Engineer: The target is a GCN5-related N-acetyltransferase from Clostridiaceae: MNDIQFRSVKLEDLHRLKNIYTYYIENSTATFHINKISDDEMKKILFSEDNLYESFVIMDGNKIIGYVLLAPYSKREAFRISAEVTIYLDNNVTSKGIGYIALEFIEEVARKKGIRTLLSLICGENYKSVKLFEKAGFYKCAHMKNVGKKFDRILDLLIYEKELL

The starting nanobody, numbered sequentially, is: QVQLQESGGGLVQAGGSLRLSCAASGTDVGLNPNGWYRQAPGKERELVAGIDRYGSERYADSVKGRFTISRDNAKNTVYLQMNSLKPEDTAVYYCAVLDLSPTSYEVWRVYWGQGTQVTVSS

Predicted complex (target, then binder):
């Protein structure tokens, strides 16, 4: 039985979360980063100066197994009713229910912050993320073809959207 | 103290029906996301059906049209009506609630029942 918990990211979590993310940078198209990033770059991803956006660790007991966050869609003030959702799980995590639960959690966090629309930017070949977000009630609102390149492959970008009540 | 008690599992022939119940205490199924998950031997636990506080329902592709989630807020109970059962539906079924009432340490926790076995024979 899993003891799944969520809490806000703390600075002490930085290196653990950077290791989780770096795995996907180096071994997948689940991120469009190509080269591993610095501690300062990871801090900017995890810690926003704007209270509207926030990052949470996903725990199994006392062990960090991933993270989920809200990030700005755009710097322009008109877009503060929207946020981008990002979720990454440790590559060794095998329970598939965790991703869906994390999306339910972050969706309620977003509602409490007054966010009306969530967006997820998904590489076109990432079928597991597509299925996860569709199961959580997101719909495809954009398909940008041939906009990225990684591992000597040309990549599409899908945008998934969920409007919150 | 949050407790979730599943019932209604058992052995049923293919094409049959079962209704699972999850009685909750210490958490409110009308205010917190909740649902049903299943785990077959050697497989990962997967979402079967979910329902949020606004009544929005979600289903795994493999059960759409056959399974229906519902709740009774007065009894604080969640149900899963399973129709047209197939052998591949054989699994332990778990009720789960994501309790969005933060603890004193601002931690949000998922609660699980102990599970109920559903076995579908051909």
């Amino acid at each position: 039985m899993n003891d799944i918990q969520f809490r806000s990211v703390k600075l002490e979590d930085l290196h653990r979360l950077k290791n989780i993310y770096t795995y996907y940078i180096e071994n997948s198209t689940a991120t469009f980063h190509i080269n591993k990033i610095s501690d300062d770059e990871m801090k900017k991803i995890l810690f926003s100066e704007d209270n509207l956006y926030e990052s949470f660790v996903i725990m199994d007991g006392n062990k960090i197994i991933g993270y989920v966050l809200l990030a700005p869609y755009s710097k322009r003030e008109a877009f503060r009713i929207s946020a981008e959702v990002t979720i990454y799980l440790d590559n060794n995590v095998t329970s598939k229910g965790i991703g869906y639960i994390a999306l339910e959690f972050i969706e309620e966090v977003a509602r409490k912050k007054g966010i009306r629309t969530l967006l997820s930017l998904i590489c076109g070949e990432n079928y597991k993320s597509v299925k996860l977000f569709e199961k959580a009630g997101f719909y495809k609102c954009a398909h940008m073809k041939n906009v990225g390149k990684k591992f000597d492959r040309i990549l599409d970008l899908l945008i998934y959207e969920k409007e919150l009540l | 103290q949050v407790q979730l008690q599943e019932s209604g599992g058992g052995l049923v022939q293919a094409g049959g029906s079962l209704r699972l119940s999850c009685a909750a205490s210490g958490t409110d199924v009308g205010l917190n996301p909740n649902g049903w998950y299943r785990q077959a031997p050697g497989k990962e636990r997967e979402l079967v059906a979910g329902i949020d506080r606004y009544g929005s329902e979600r289903y795994a592709d493999s059960v759409k049209g056959r399974f229906t989630i519902s709740r009774d807020n007065a009894k604080n109970t969640v149900y899963l009506q399973m129709n047209s059962l197939k052998p591949e539906d054989t699994a332990v079924y778990y009720c789960a609630v994501l309790d969005l009432s933060p603890t004193s340490y601002e931690v949000w926790r998922v609660y699980w029942g102990q599970g109920t076995q559903v076995t579908v024979s051909s």

Analyst: Every structure and binding effect here is computed, not measured.

Engineer: What does Glu106 to Gly in the binder's CDR3 do to binding? The glutamate only grazes target Phe6 and Arg7.

Analyst: It is predicted to strengthen binding, so this mutant becomes the parent sequence. Glycine makes the same faint contacts, and binder Arg58 now meets target Lys135. Added loop flexibility may help, but the contacts don't settle it.

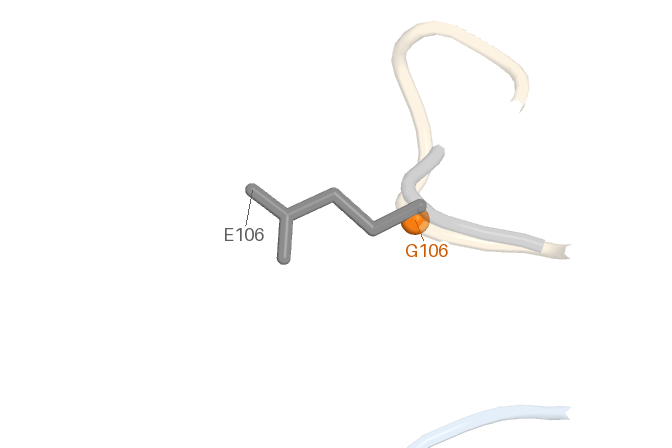
Binder Glu106 to Gly, with the old side chain gray and the new orange; target residues, blue in close-ups, are too distant to appear. The close-ups each come from a single predicted structure, whose polar contacts are dashed; a bond that most other predictions lack is treated as absent in the text.

Engineer: Do binder Pro33 to Asn, Leu100 to His and Trp108 to Asp weaken the interaction? Pro33 in CDR1 touches target Glu104. In CDR3, Leu100 touches target Glu108, while Trp108 lies against target Phe6, Arg7, Phe56 and Phe105.

Analyst: Yes, severely in the prediction, which finds no reliable pose. Putting a charge against three phenylalanines is a plausible cause, though no mutation is isolated.

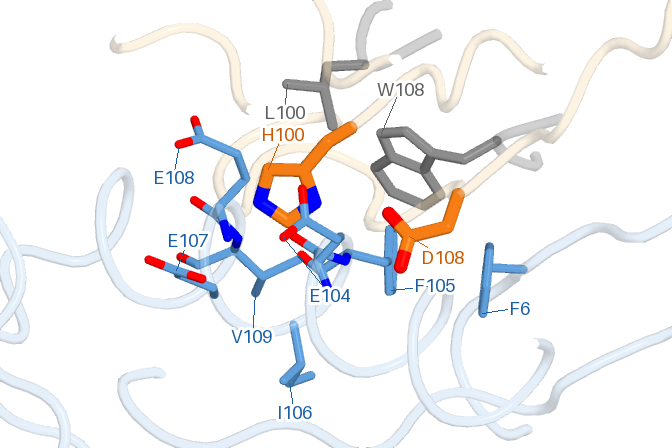
Trp108 to Asp and Leu100 to His, overlaid on the parent pose, near target Phe6, Phe105 and Glu108.

Engineer: With Val107 to Ile, at a CDR3 position touching target Gln5, does the mutant bind less or more avidly?

Analyst: About equally, by prediction, so the parent sequence stays. Isoleucine keeps that contact, and its extra carbon finds no new partner.

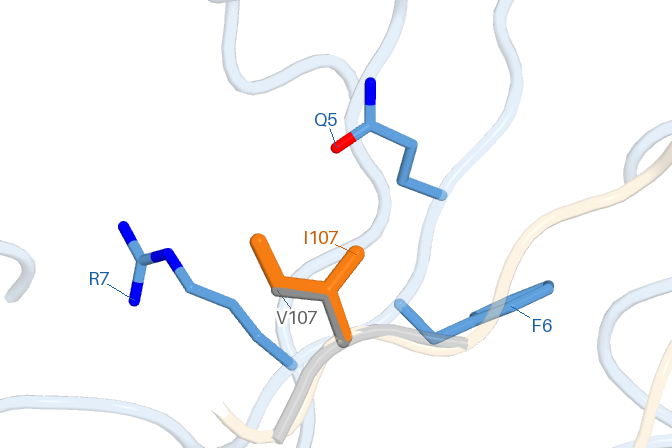
Val107 to Ile beside target Gln5, Phe6 and Arg7.

Engineer: Can I order binder Asp52 to Ser, Val107 to Ile and Arg109 to Tyr without losing binding? Asp52 in CDR2 brushes target Glu104, Val107 touches target Gln5, and Arg109 in CDR3 touches Gln5 and salt-bridges target Asp3.

Analyst: Yes, predicted binding improves, and all three enter the parent sequence. The salt bridge goes, positions 107 and 109 still meet Gln5, and binder Arg53 now rests against target Glu108. Removing a negative charge near Glu104 may help, but credit can't be assigned.

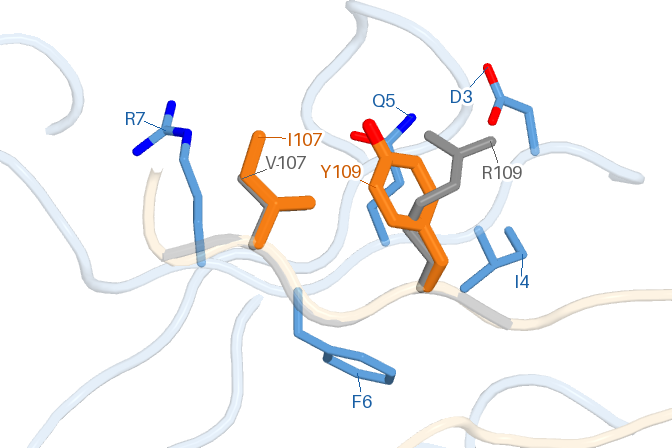
Arg109 to Tyr and Val107 to Ile along target Asp3 to Arg7.

Engineer: Is binding lost with binder Ser52 to Met and Leu100 to Phe? The serine skims target Glu104, and the leucine touches target Glu108.

Analyst: Yes, predicted binding falls sharply, leaving no dependable pose. Either larger side chain might crowd the target's helix.

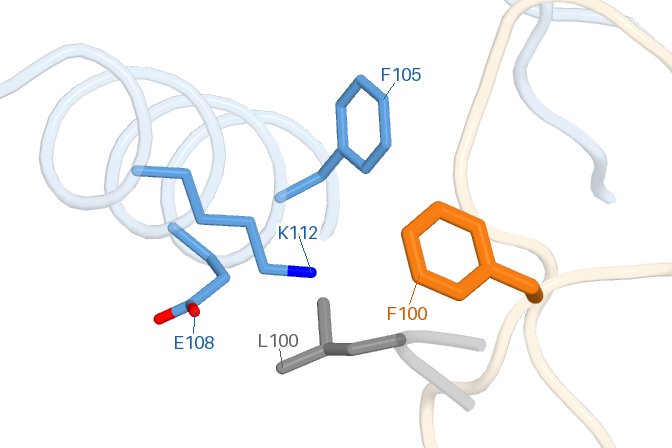
Leu100 to Phe, overlaid on the parent pose, near target Phe105, Glu108 and Lys112.

Engineer: What do Arg53 to His and Arg58 to Leu in CDR2 do? Arg53 salt-bridges target Glu108. Arg58 touches target Tyr100, Lys135, Ala136 and Gly137, near the like charge of Lys162.

Analyst: They weaken predicted binding. His53 hardly reaches Glu108, and Leu58 loses Gly137. Binder Tyr54 also loses its hydrogen bond to Glu108, and binder Pro33 its contact with target Glu104. The weaker hold on these glutamates probably outweighs any relief from repulsion.

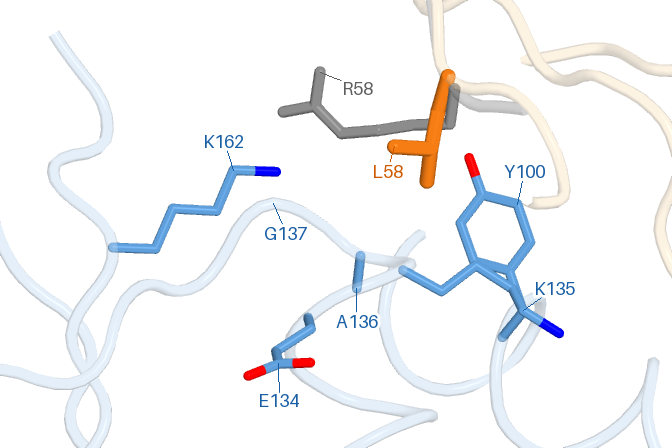
Arg58 to Leu near target Tyr100, Lys135, Ala136 and Gly137.

Engineer: Does binder Tyr109 to Phe weaken the interaction? The tyrosine rests on target Gln5.

Analyst: No, the modelled interaction is essentially unaffected, and tyrosine stays. Phenylalanine meets Gln5 too, so the hydroxyl seems dispensable.

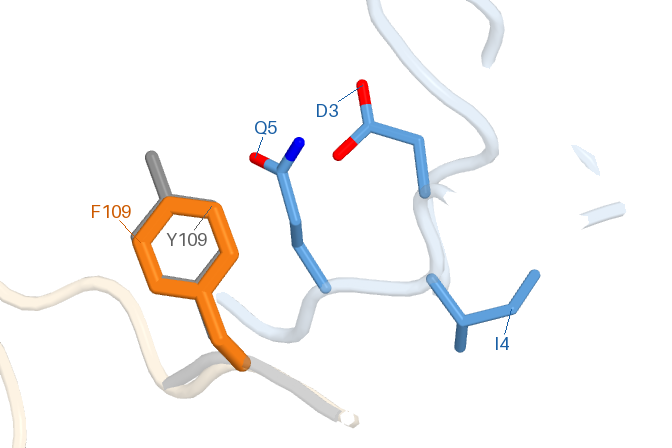
Tyr109 to Phe beside target Asp3, Ile4 and Gln5.

Engineer: Is binding less or more avid with binder Pro33 to Ser and Val110 to Ala? Pro33 touches target Glu104. Val110 in CDR3 touches target Ile4 and Ile101, with a backbone hydrogen bond to Ile4.

Analyst: More avid, as predicted, and both join the parent sequence. Ser33 hydrogen-bonds to Glu104, which proline cannot do. Ala110 gives up the packing but keeps the backbone bond, and binder Tyr111 now touches target Asp3. The new hydrogen bond may explain the gain, though neither mutation is tested alone.

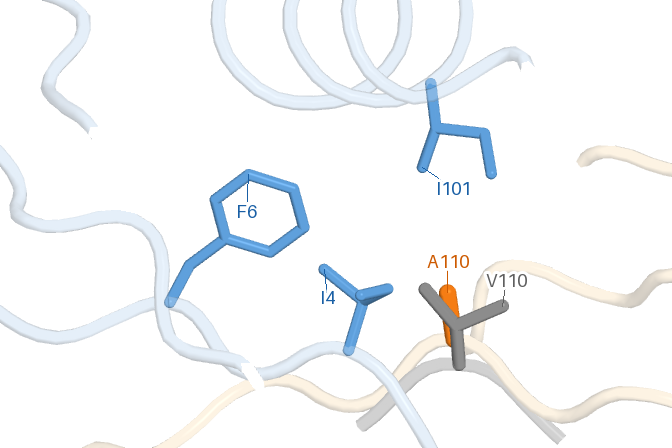
Val110 to Ala near target Ile4, Phe6 and Ile101.

Engineer: Can I order binder Ser33 to Arg with Gly106 to Asn and keep binding? Ser33 hydrogen-bonds to target Glu104, and Gly106 grazes target Phe6 and Arg7.

Analyst: No, binding is expected to drop steeply, and no trustworthy pose emerges. Arginine may be too long despite its complementary charge, or the loop may miss glycine's flexibility.

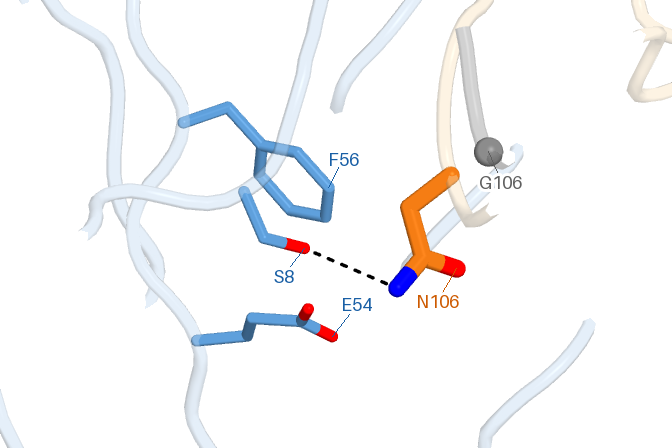
Gly106 to Asn near target Ser8, Glu54 and Phe56.

Engineer: Is binding lost with binder Tyr54 to Asp and Leu98 to Trp? Tyr54 in CDR2 hydrogen-bonds to target Glu108 and touches target Arg111. Leu98 in CDR3 sits among target Phe6, Ile101, Glu104 and Phe105.

Analyst: Yes, predicted binding declines drastically, without a credible pose. Aspartate could repel Glu108, and tryptophan could overfill the leucine's pocket.

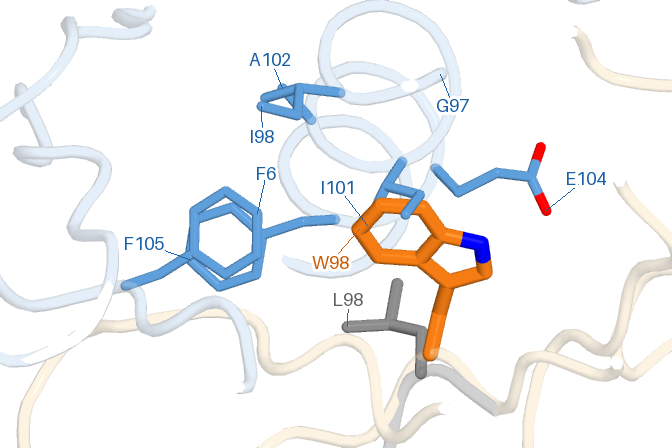
Leu98 to Trp, overlaid on the parent pose, among target Phe6, Ile101, Glu104 and Phe105.

Engineer: What do binder Leu100 to Tyr and Trp108 to Met do? Leu100 touches target Glu108. Trp108 contacts target Phe6, Phe56 and Phe105, and bonds to Phe6 through the backbone.

Analyst: They greatly weaken predicted binding, and the pose becomes uncertain. Methionine lacks a ring to set against the phenylalanines, and tyrosine may fit poorly; either could be responsible.

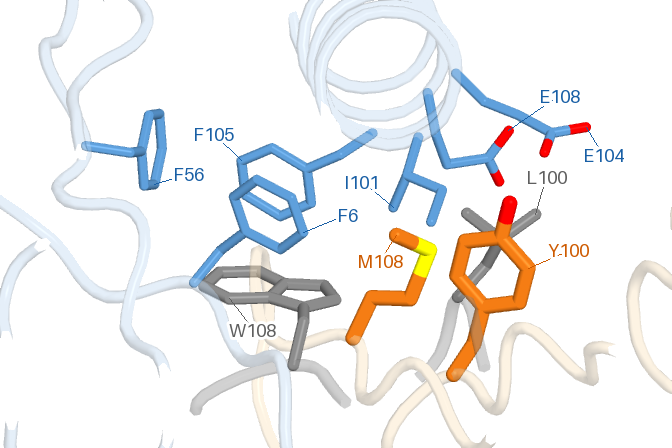
Trp108 to Met and Leu100 to Tyr near target Phe6, Phe56, Phe105 and Glu108.

Engineer: Do binder Arg53 to Tyr and Ile107 to Asp weaken the interaction? Arg53 salt-bridges target Glu108, near target Lys112, and Ile107 touches target Gln5.

Analyst: Yes, heavily in the model, with no convincing pose. Tyrosine cannot form the salt bridge and aspartate removes a nonpolar contact, so both may contribute.

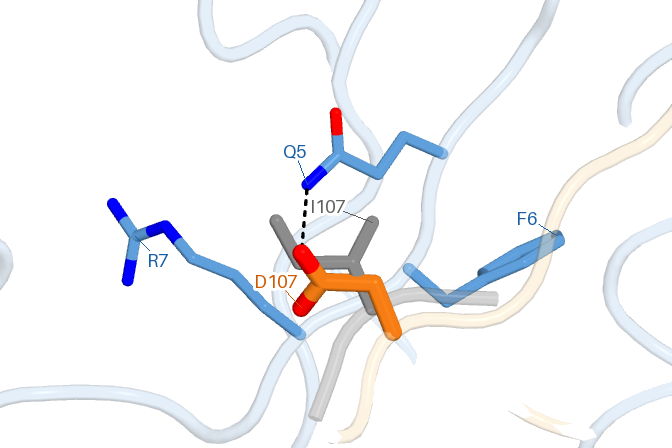
Ile107 to Asp beside target Gln5, Phe6 and Arg7.

Engineer: Does binder Leu98 to Thr alone bind less or more avidly? The leucine reaches target Phe6, Ile101, Glu104 and Phe105.

Analyst: Far less avidly, by prediction. Threonine keeps only Ile101. Binder Tyr37 also loses target Ile101, and binder Arg58 loses target Ala136. A shorter, more polar side chain apparently leaves this largely hydrophobic pocket unfilled.

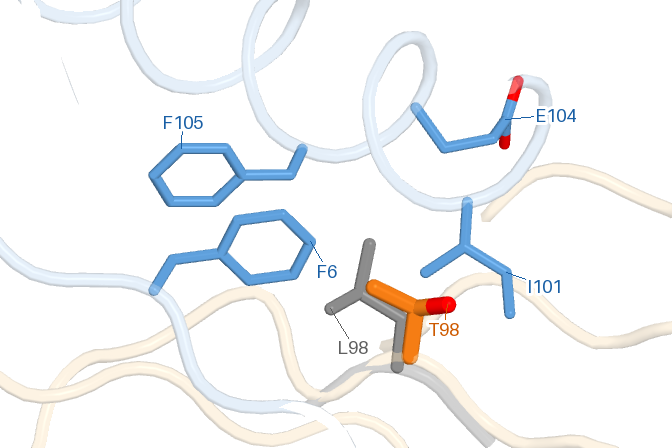
Leu98 to Thr among target Phe6, Ile101, Glu104 and Phe105.

Engineer: Can I order binder Leu100 to Pro without losing binding? The leucine lies against target Glu108.

Analyst: No, predicted binding plunges, and no pose is reliable. Proline may distort CDR3 as well as remove leucine's packing.

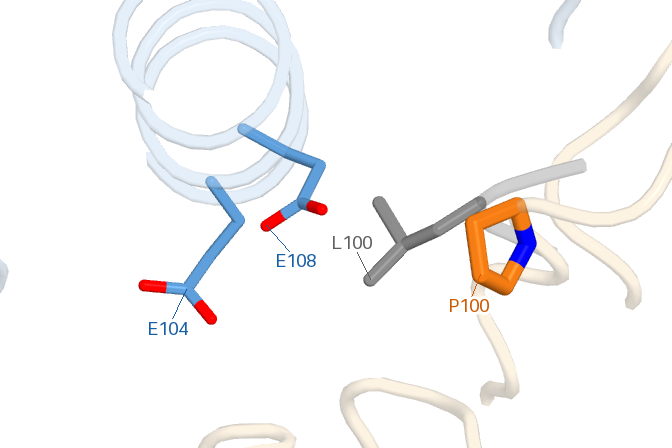
Leu100 to Pro, overlaid on the parent pose, near target Glu104 and Glu108.

Engineer: Is binding lost with binder Ser52 to Asn and Trp108 to Tyr? Ser52 brushes target Glu104, and Trp108 contacts target Phe6, Phe56 and Phe105.

Analyst: No, predicted binding is preserved, though the parent sequence stays. Asn52 still just brushes Glu104. Tyr108 loses Phe56 but keeps the other two rings and the backbone bond to Phe6, so a smaller aromatic seems adequate. Binder Leu100 gains a backbone hydrogen bond to target Lys112, while binder Arg53 loses its packing against target Glu108.

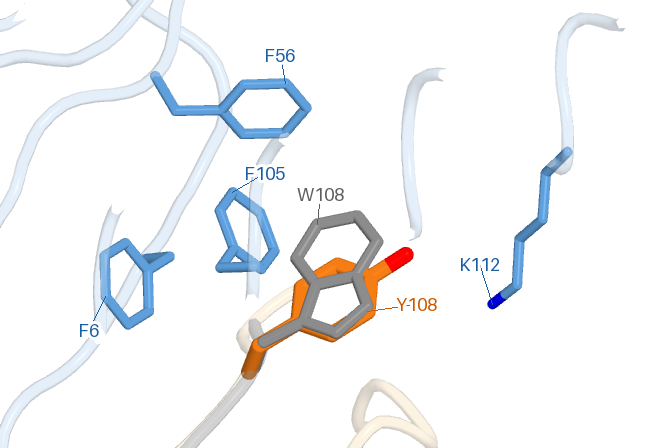
Trp108 to Tyr near target Phe6, Phe56 and Phe105.

Engineer: What do binder Gly50 to Ala, Ser52 to Arg and Tyr111 to Phe do? In CDR2, Gly50 skims target Tyr100 and Ser52 target Glu104. Tyr111 in CDR3 touches target Asp3.

Analyst: They weaken predicted binding. Ala50 meets Tyr100, Phe111 keeps Asp3, and Arg52 salt-bridges target Glu104 and Glu107. However, Arg52 approaches target Arg111 and Lys162, binder Ser33 loses its hydrogen bond, and binder Arg53 its salt bridge. The new bridges may come at the expense of better interactions.

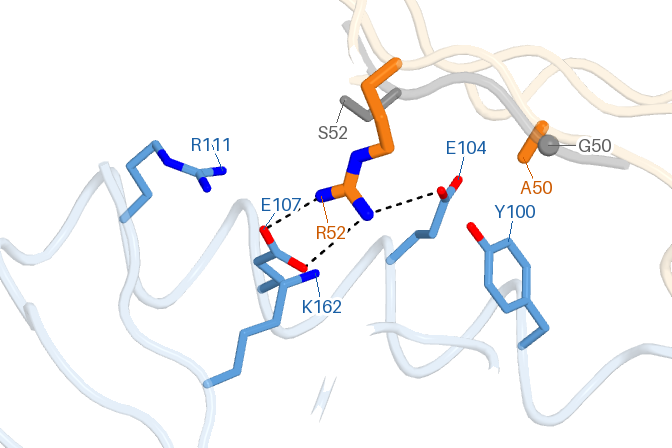
Ser52 to Arg and Gly50 to Ala near target Tyr100, Glu104, Glu107 and Arg111.

Engineer: Do binder Gly50 to Ala, Ile107 to Phe and Tyr111 to Leu weaken the interaction? The old residues graze target Tyr100 and touch target Gln5 and Asp3, respectively.

Analyst: Yes, greatly in the prediction, and the pose shifts. Ala50 meets Tyr100 and Leu111 keeps Asp3, but Phe107 trades Gln5 for target Arg7, and binder Arg53 stops packing against target Glu108. Added bulk at 50 or 107 may displace the binder.

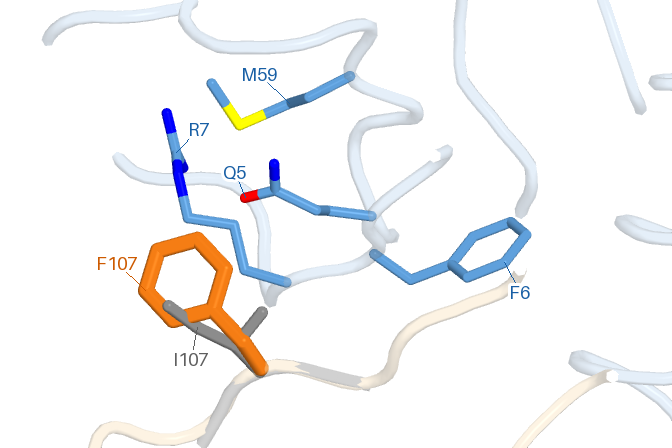
Ile107 to Phe near target Gln5, Arg7 and Met59.

Engineer: Is binding less or more avid with binder Leu98 to Glu and Tyr111 to Lys? Leu98 sits among target Phe6, Ile101, Glu104 and Phe105, and Tyr111 touches target Asp3.

Analyst: Much less avid, by prediction, with no settled pose. Burying a negative charge beside Glu104 is a likely cause, though the lysine may contribute.

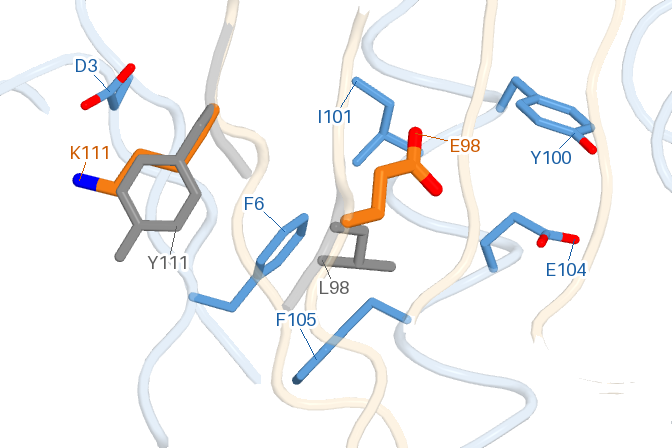
Leu98 to Glu and Tyr111 to Lys, overlaid on the parent pose, near target Asp3, Phe6, Ile101 and Glu104.

Engineer: Which design is best overall?

Analyst: The parent sequence carrying Pro33 to Ser, Asp52 to Ser, Glu106 to Gly, Val107 to Ile, Arg109 to Tyr and Val110 to Ala. It has a confidently modelled interface and is predicted to bind far better than the start: QVQLQESGGGLVQAGGSLRLSCAASGTDVGLNSNGWYRQAPGKERELVAGISRYGSERYADSVKGRFTISRDNAKNTVYLQMNSLKPEDTAVYYCAVLDLSPTSYGIWYAYWGQGTQVTVSS

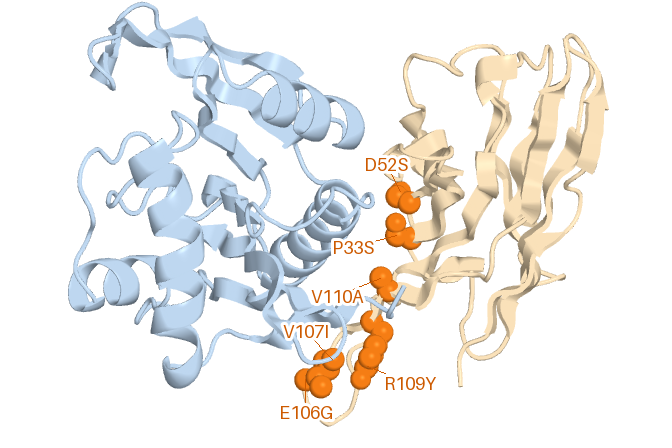
The final complex, target pale blue and binder pale orange, with changed side chains as orange spheres.

Engineer: What does this target want from a binder?

Analyst: The predictions favor leucine at binder 98 and an aromatic at 108 against the patch around target Phe6 and Phe105, with backbone hydrogen bonds from binder 108 and 110 to target Phe6 and Ile4. Along the target's helix, they favor binder Ser33 bonding to Glu104, binder Arg53, Tyr54 and Leu100 around Glu108, and a small neutral residue at binder 52. Glycine suits binder 106, valine or isoleucine 107, and tyrosine or phenylalanine 109.

They disfavor threonine at binder 98 and proline at 100. Less certainly, since these mutations come in combinations, they disfavor charges in the hydrophobic patch, bulk at 33, 52, 98, 100 or 107, and losing Arg53's salt bridge.